Client: The target is a PqqD family protein from Bacillota, possibly a single domain of it: MIKKKGTFVLRQLMEDFILIPCGKTAETVNQVLTLSETAAFIYERAESAKTAEQLVRLVSREYQVDEEDVREDVEEILETLKTAGILEETEEKA

The starting binder is a nanobody: QVQLVESGGGLVQPGRSLRLSCAASGYDFALNDMAWYRQAPGKQRELVASIGVLGRTDYADSVKGRFTISRDNGKNTVYLQMNSLKPEDTAVYYCNVPSGNYWGQGTQVTVSS

Predicted structure:
Amino acid sequence: MIKKKGTFVLRQLMEDFILIPCGKTAETVNQVLTLSETAAFIYERAESAKTAEQLVRLVSREYQVDEEDVREDVEEILETLKTAGILEETEEKA
Amino acid sequence: QVQLVESGGGLVQPGRSLRLSCAASGYDFALNDMAWYRQAPGKQRELVASIGVLGRTDYADSVKGRFTISRDNGKNTVYLQMNSLKPEDTAVYYCNVPSGNYWGQGTQVTVSS
């Protein structure tokens, strides 16, 4: 299950997207992240999709591409966001 | 600090190939689109190729079928494979991150007999 980690604000400045740490998160994360529009779309939907598989499906429908054509890229974006401390994957609890 | 460093340019004969590289740092490479532009003397800078975070590519009509853009997120590097080079491909080639509008210094490609 994919969950958002920490507190971030996503802002769009003209055509650019930036993710800004806030609150207690800003005490340990001291840089903003620049995202493409597609990476921002993925970030915004990752938690509600809950799994990488569902997220790949959402991306496939939004951008009108085959799931198999984007699966690796979506997974790599998720891994980058997890490594940056912005998302985490946890086991679902009953 | 975003840094983009192009390499791989040079002088080549028509019909030959070159591979340009752009080493990127100072931002999250896998989260951002990348592009190559070129500028010939006396002309405006033009888009050559772009590659998105989902691997989708786009090319200028003048280079379709001859140039291939690719990226290696593990090395933070974007490439431009240029095959069947023509004299009209002579230009300074620039690596670009569209988000935030960051540019490299450029690498010269000269195609001449």
């Amino acid at each position: 299950m994919i969950k958002k980690k920490g507190t971030f604000v996503l802002r769009q400045l003209m055509e650019d997207f930036i993710l800004i740490p806030c609150g207690k998160t800003a005490e340990t994360v001291n840089q903003v992240l620049t995202l493409s529009e597609t990476a921002a779309f993925i970030y915004e939907r990752a938690e509600s999709a809950k799994t990488a598989e569902q997220l790949v499906r959402l991306v496939s429908r939004e951008y009108q591409v085959d799931e198999e054509d984007v699966r690796e890229d979506v997974e790599e974006i998720l891994e980058t966001l997890k490594t940056a401390g912005i998302l985490e994957e946890t086991e679902e609890k009953a | 600090q975003v840094q983009l460093v192009e390499s791989g340019g040079g002088l080549v004969q028509p019909g030959r190939s070159l591979r340009l590289s752009c080493a990127a740092s100072g931002y999250d490479f896998a989260l951002n689109d990348m592009a190559w532009y070129r500028q010939a003397p006396g002309k405006q800078r033009e888009l050559v190729a772009s590659i998105g975070v989902l691997g989708r590519t786009d090319y200028a009509d003048s280079v379709k079928g001859r140039f291939t853009i690719s990226r290696d997120n593990g090395k933070n590097t974007v490439y431009l494979q240029m095959n069947s080079l023509k004299p009209e491909d002579t230009a300074v080639y620039y690596c670009n991150v569209p988000s935030g509008n960051y540019w490299g210094q450029g690498t010269q490609v000269t195609v001449s007999s």

Where do they meet?

Consultant: Mostly along the target's helices. In CDR1, the binder's L31 nestles among target L35, A39, I77, T80 and L81, while N32 hydrogen-bonds to the backbone of target T34 and S36. In CDR2, V53 touches target T38 and I77, and L54 lies against target T38, V59, Y63 and V70. Framework N73 hydrogen-bonds to target E76, and CDR3 reaches target D16.

Numbering runs sequentially along each chain, with no antibody scheme. All structures and binding verdicts here are computed, not measured. Each step changes the parent, meaning the best design so far.

Client: What does the replacement D28Y do in CDR1?

Consultant: It makes a much better predicted binder. The aspartate touches only target L33, whereas tyrosine also reaches T80 and A84. A broad ring probably suits this largely nonpolar patch better than a short, charged side chain. D28Y joins the parent.

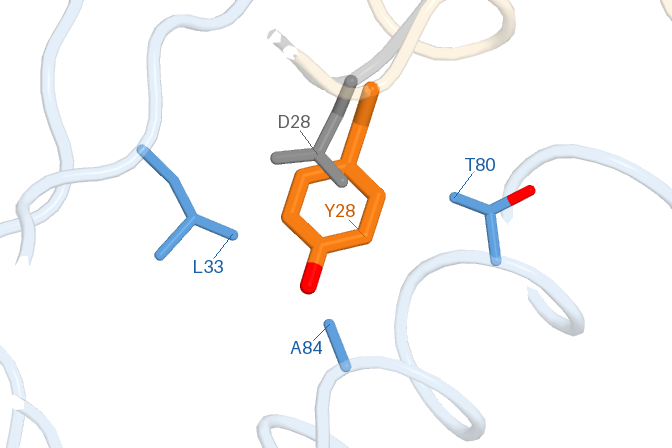
D28Y beside target L33, T80 and A84, with the old side chain gray, the new one orange and target residues blue. Dashes in these pictures mark polar contacts in a single prediction; the text goes by what most predictions agree on, which may be fewer bonds.

Client: And A30N+V53A?

Consultant: The pair comes out far behind in the prediction. In the parent, A30 now rests against target E76, and V53 against T38 and I77. The variant cannot be placed reliably, so its contacts are unknown. Shrinking the valine may cost nonpolar contact, but this step cannot separate the replacements.

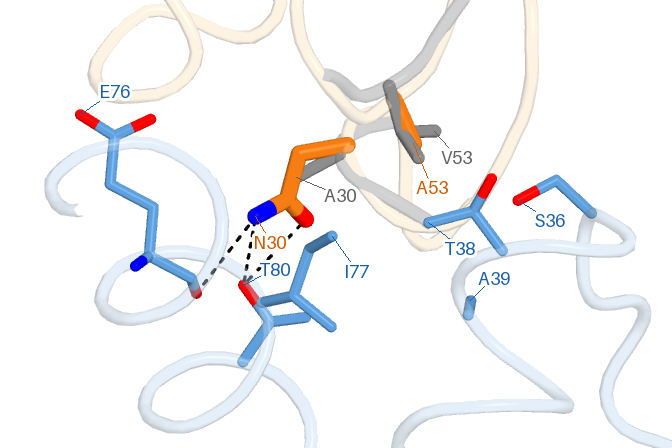
A30N+V53A with target T38, E76, I77 and T80.

Client: What about V53L+G100Y?

Consultant: That is predicted to weaken binding greatly. Leucine keeps target T38 and I77 and adds S36 and A39. In CDR3, tyrosine meets target T34, but G100's backbone hydrogen bond to target D16 disappears, with binder S99 bonding there instead. Binder L31 and N32 each lose a hydrogen bond to target S36, and N32 leaves L35. Extra bulk at either position may be displacing CDR1.

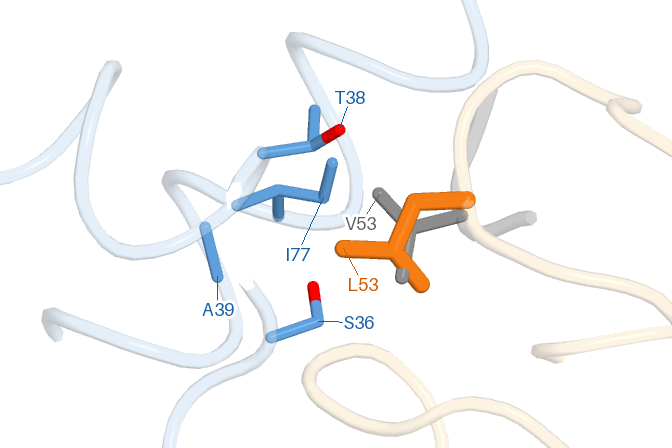
V53L with target S36, T38, A39 and I77.

Client: How does N32Q fare?

Consultant: Predicted binding is about the same, so the parent keeps N32. The longer amide retains the hydrogen bond to target T34's backbone but gives up the bond to S36 and the close fit against T34 and L35. That suggests the T34 bond is the more important part.

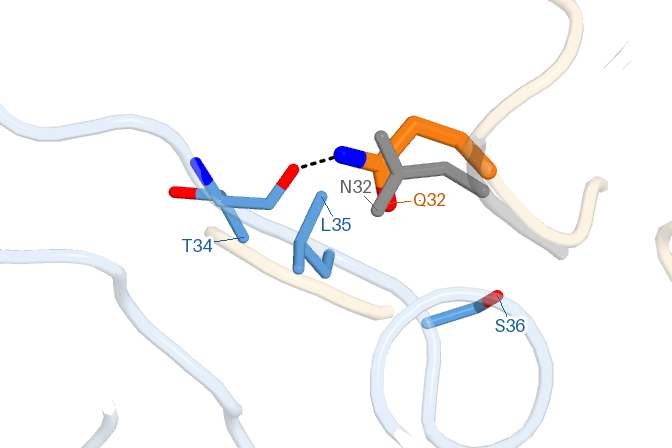
N32Q with target T34, L35 and S36.

Client: What happens with Y28I?

Consultant: It is a poorer predicted binder. Isoleucine only grazes target L33 and loses T80 and A84. Being hydrophobic is apparently not enough, and the shorter, branched side chain may lack the reach to span this patch.

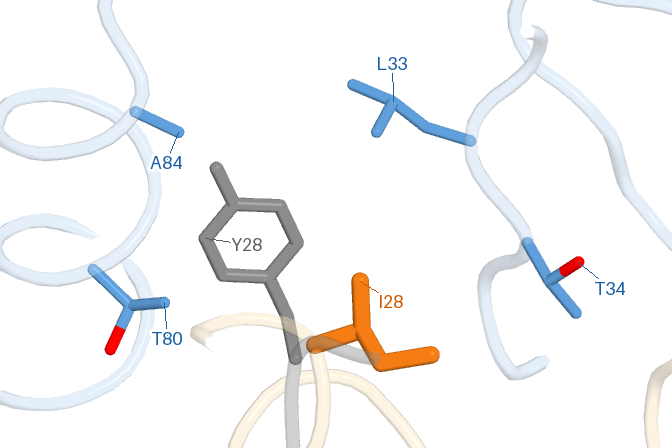
Y28I with target L33, T80 and A84.

Client: And Y28F+V53S?

Consultant: Together they are predicted to bind far worse, and no dependable arrangement emerges. Phenylalanine removes the hydroxyl from the ring beside target L33, T80 and A84, while serine puts a small polar group where valine meets target T38 and I77. With both changed, we cannot tell whether that hydroxyl matters.

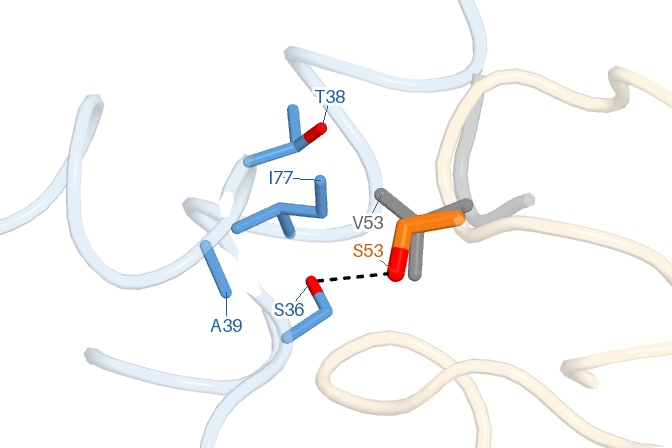
V53S with target S36, T38, A39 and I77.

Client: What does P98G do in CDR3?

Consultant: It comes out behind in the prediction. Proline and glycine both just brush target D16, so the differences lie elsewhere. Binder S99 gains hydrogen bonds to target D16 but loses its bond to L35's backbone, and binder N32 lets go of target L35 and S36. A more flexible loop may be making an unfavorable trade.

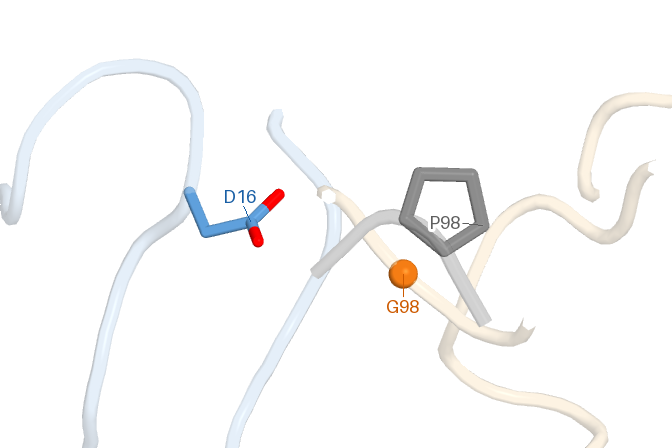
P98G near target D16, with the old binder laid onto the new pose.

Client: How about its neighbor, S99H?

Consultant: This replacement is predicted to weaken binding. Serine hydrogen-bonds to the backbone of target L35. Histidine instead leans on target E15 and bonds to its backbone and to D16, while binder N32 loses its L35 and S36 contacts. The new bonds apparently fail to repay what is lost.

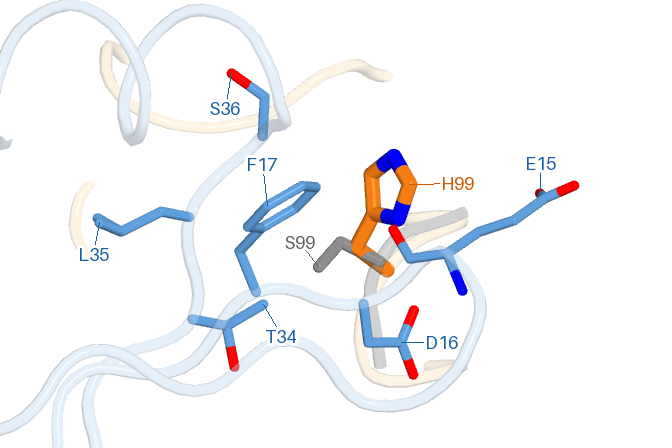
S99H with target E15, D16, L35 and S36.

Client: What about N32R?

Consultant: It is a far poorer predicted binder, with no trustworthy docked position. Asparagine sits close against the backbone of target T34 and S36. A long, charged arginine may not fit there, although there are no modelled contacts to confirm that.

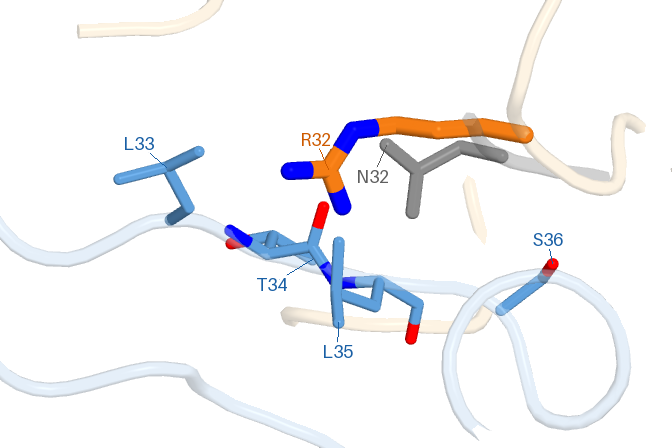
N32R with target T34, L35 and S36, the variant laid onto the earlier design's pose.

Client: And A30K+L31T?

Consultant: The prediction puts that far behind and leaves its placement uncertain. Lysine could in principle pair with target E76, which A30 touches. Threonine, however, is smaller and more polar than the leucine filling the pocket of target L35, A39, I77, T80 and L81. I suspect losing the leucine, but neither replacement is tested alone.

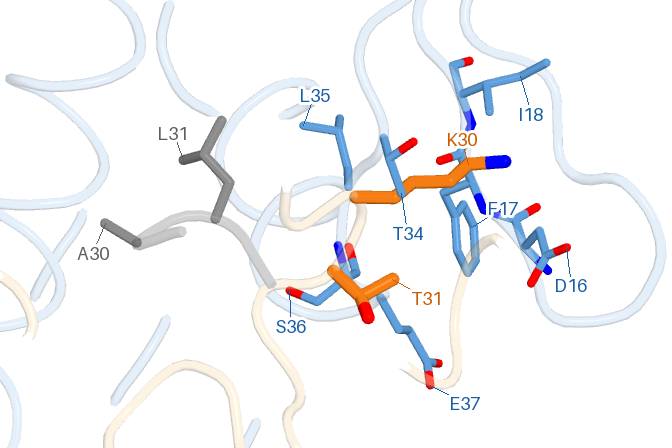
A30K+L31T with target T34, L35 and S36, the variant laid onto the earlier design's pose.

Client: What does V53A do by itself?

Consultant: It is predicted to bind far worse, again without a settled complex. Valine's methyl groups therefore seem important against target T38 and I77. This replacement could account for the A30N+V53A result, which leaves the effect of A30N unknown.

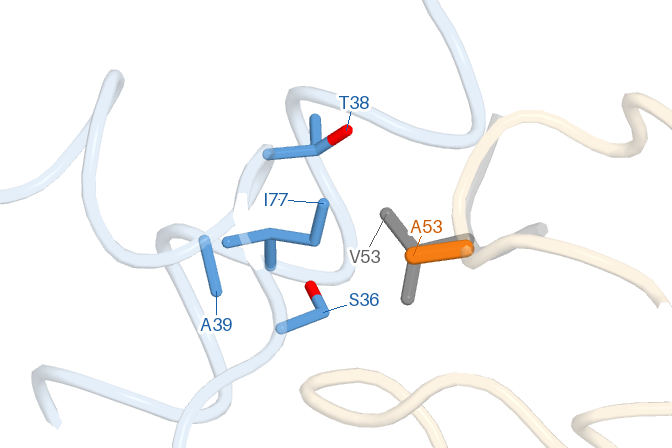
V53A with target S36, T38, A39 and I77.

Client: What about G55R+N101L?

Consultant: The pair is predicted to strengthen binding and is carried into the parent. In CDR2, G55 hardly meets target D73, whereas arginine lies along it and forms salt bridges with D73 and E76. Position 101, in CDR3, has no consistent target contact before or after. Charge pairing is the likelier explanation, though it is not isolated. The gain comes despite binder N32 losing target L35 and S36, and binder S99 losing its bond to L35.

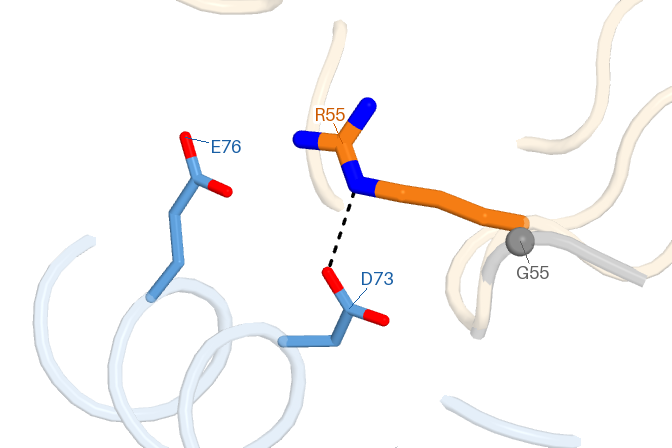
G55R with target D73 and E76.

Client: How does N32S do on that parent?

Consultant: It is predicted to bind worse. Asparagine still touches target T34 and bonds to its backbone, but serine only skims T34 and S36. Taken with the glutamine and arginine results, this suggests the position suits a neutral amide long enough to reach that backbone.

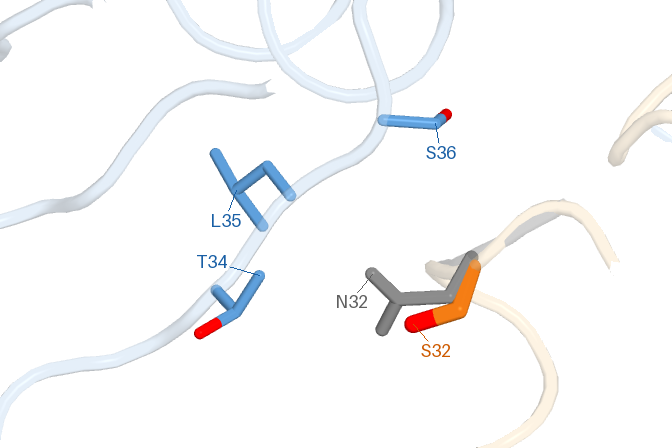
N32S with target T34, L35 and S36.

Client: And Y28W?

Consultant: Tryptophan comes out behind in the prediction. It keeps no lasting hold on target L33, T80 or A84, and binder Y27 takes over the A84 contact. The larger ring system may be unable to settle where tyrosine does.

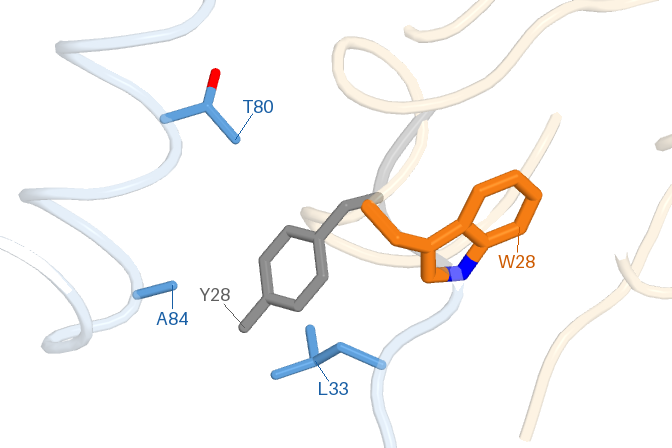
Y28W with target L33, T80 and A84.

Client: What does L54P do in CDR2?

Consultant: It is predicted to weaken binding sharply. Proline keeps target T38, Y63 and V70 but misses V59. New hydrogen bonds from the backbones of binder V53 and R55, to target T38 and D73 respectively, do not compensate. Proline probably fills this hydrophobic hollow less fully and may reshape the loop.

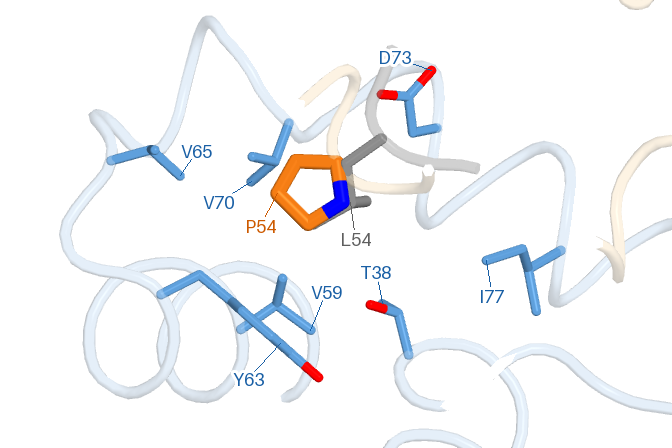
L54P with target T38, V59, Y63 and V70.

Client: What about R56K+S99N?

Consultant: The prediction is essentially level, and the parent stays. In CDR2, arginine's faint contact with target Y63 and V65 fades with lysine. In CDR3, asparagine rests on target D16, where serine only brushes D16, T34 and L35. Both positions seem peripheral in this parent, though opposing effects could cancel.

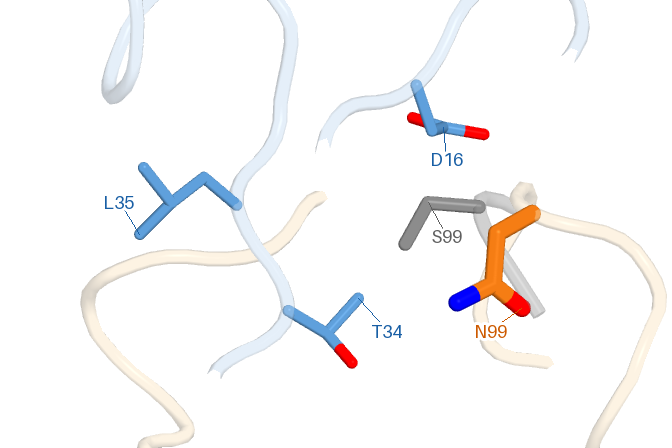
S99N with target D16, T34 and L35.

Client: And P98G, now on the parent carrying G55R+N101L?

Consultant: Here it is a better predicted binder, and the replacement is kept. Position 98 still only grazes target D16, but binder S99 gains hydrogen bonds to target E15 and D16, and binder R56 settles against target V65. The contacts that P98G cost earlier are already absent from this parent, so the loop may now collect the gains without paying that price.

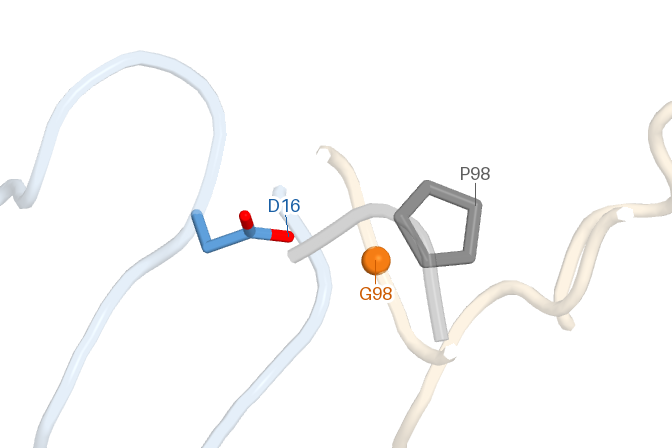
P98G near target D16.

Client: What happens with Y28M?

Consultant: It falls far behind in the prediction. Methionine touches the same target residues as tyrosine, L33, T80 and A84, and the only loss elsewhere is binder R55's close fit against target D73. The contacts do not explain so large a drop.

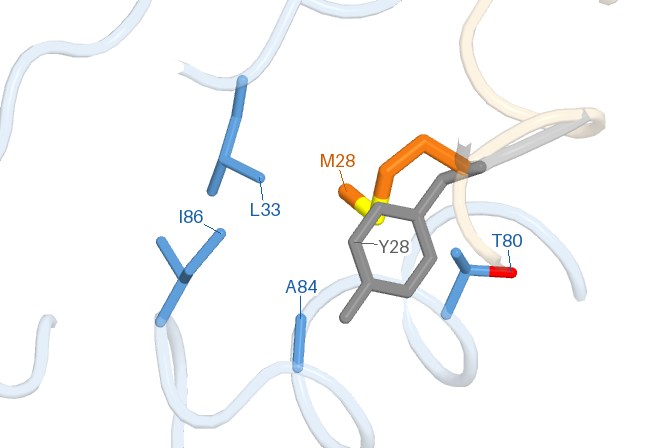
Y28M with target L33, T80 and A84.

Client: Which design is best overall?

Consultant: The one carrying D28Y+G55R+P98G+N101L: QVQLVESGGGLVQPGRSLRLSCAASGYYFALNDMAWYRQAPGKQRELVASIGVLRRTDYADSVKGRFTISRDNGKNTVYLQMNSLKPEDTAVYYCNVGSGLYWGQGTQVTVSS

It is predicted to bind far better than the start, with a confidently modelled interface. In this complex, binder L101 also lies against target D16 and T34, and binder R56 hydrogen-bonds to the backbone of target Y63.

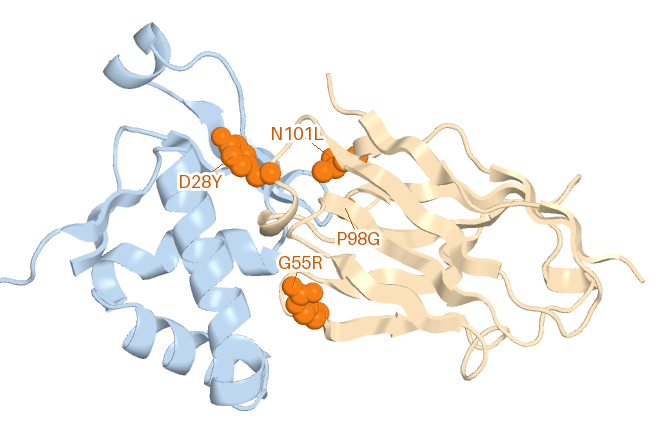
The whole final complex, with the target pale blue, the binder pale orange and side chains that differ from the start as orange spheres.

Client: So what does this target want from a binder?

Consultant: The predictions favor a closely fitted hydrophobic center. That means valine at binder position 53 against target T38 and I77, and leucine at 54 reaching target V59, Y63 and V70. Leucine at 31 fills the pocket around target L35 and I77, though it is never changed alone. At 28 they favor tyrosine, spanning target L33, T80 and A84, over aspartate, isoleucine, tryptophan or methionine.

Around that center, they favor an amide at binder position 32 for target T34's backbone, and arginine at 55 facing target D73 and E76, a replacement seen only alongside leucine at 101. Glycine at 98, which appears to let binder S99 reach target E15 and D16, is favored only with that pair present.

They argue against shrinking position 53, proline at 54, serine or arginine at 32, and histidine at 99. Added contacts are not enough if they come at the expense of an existing fit.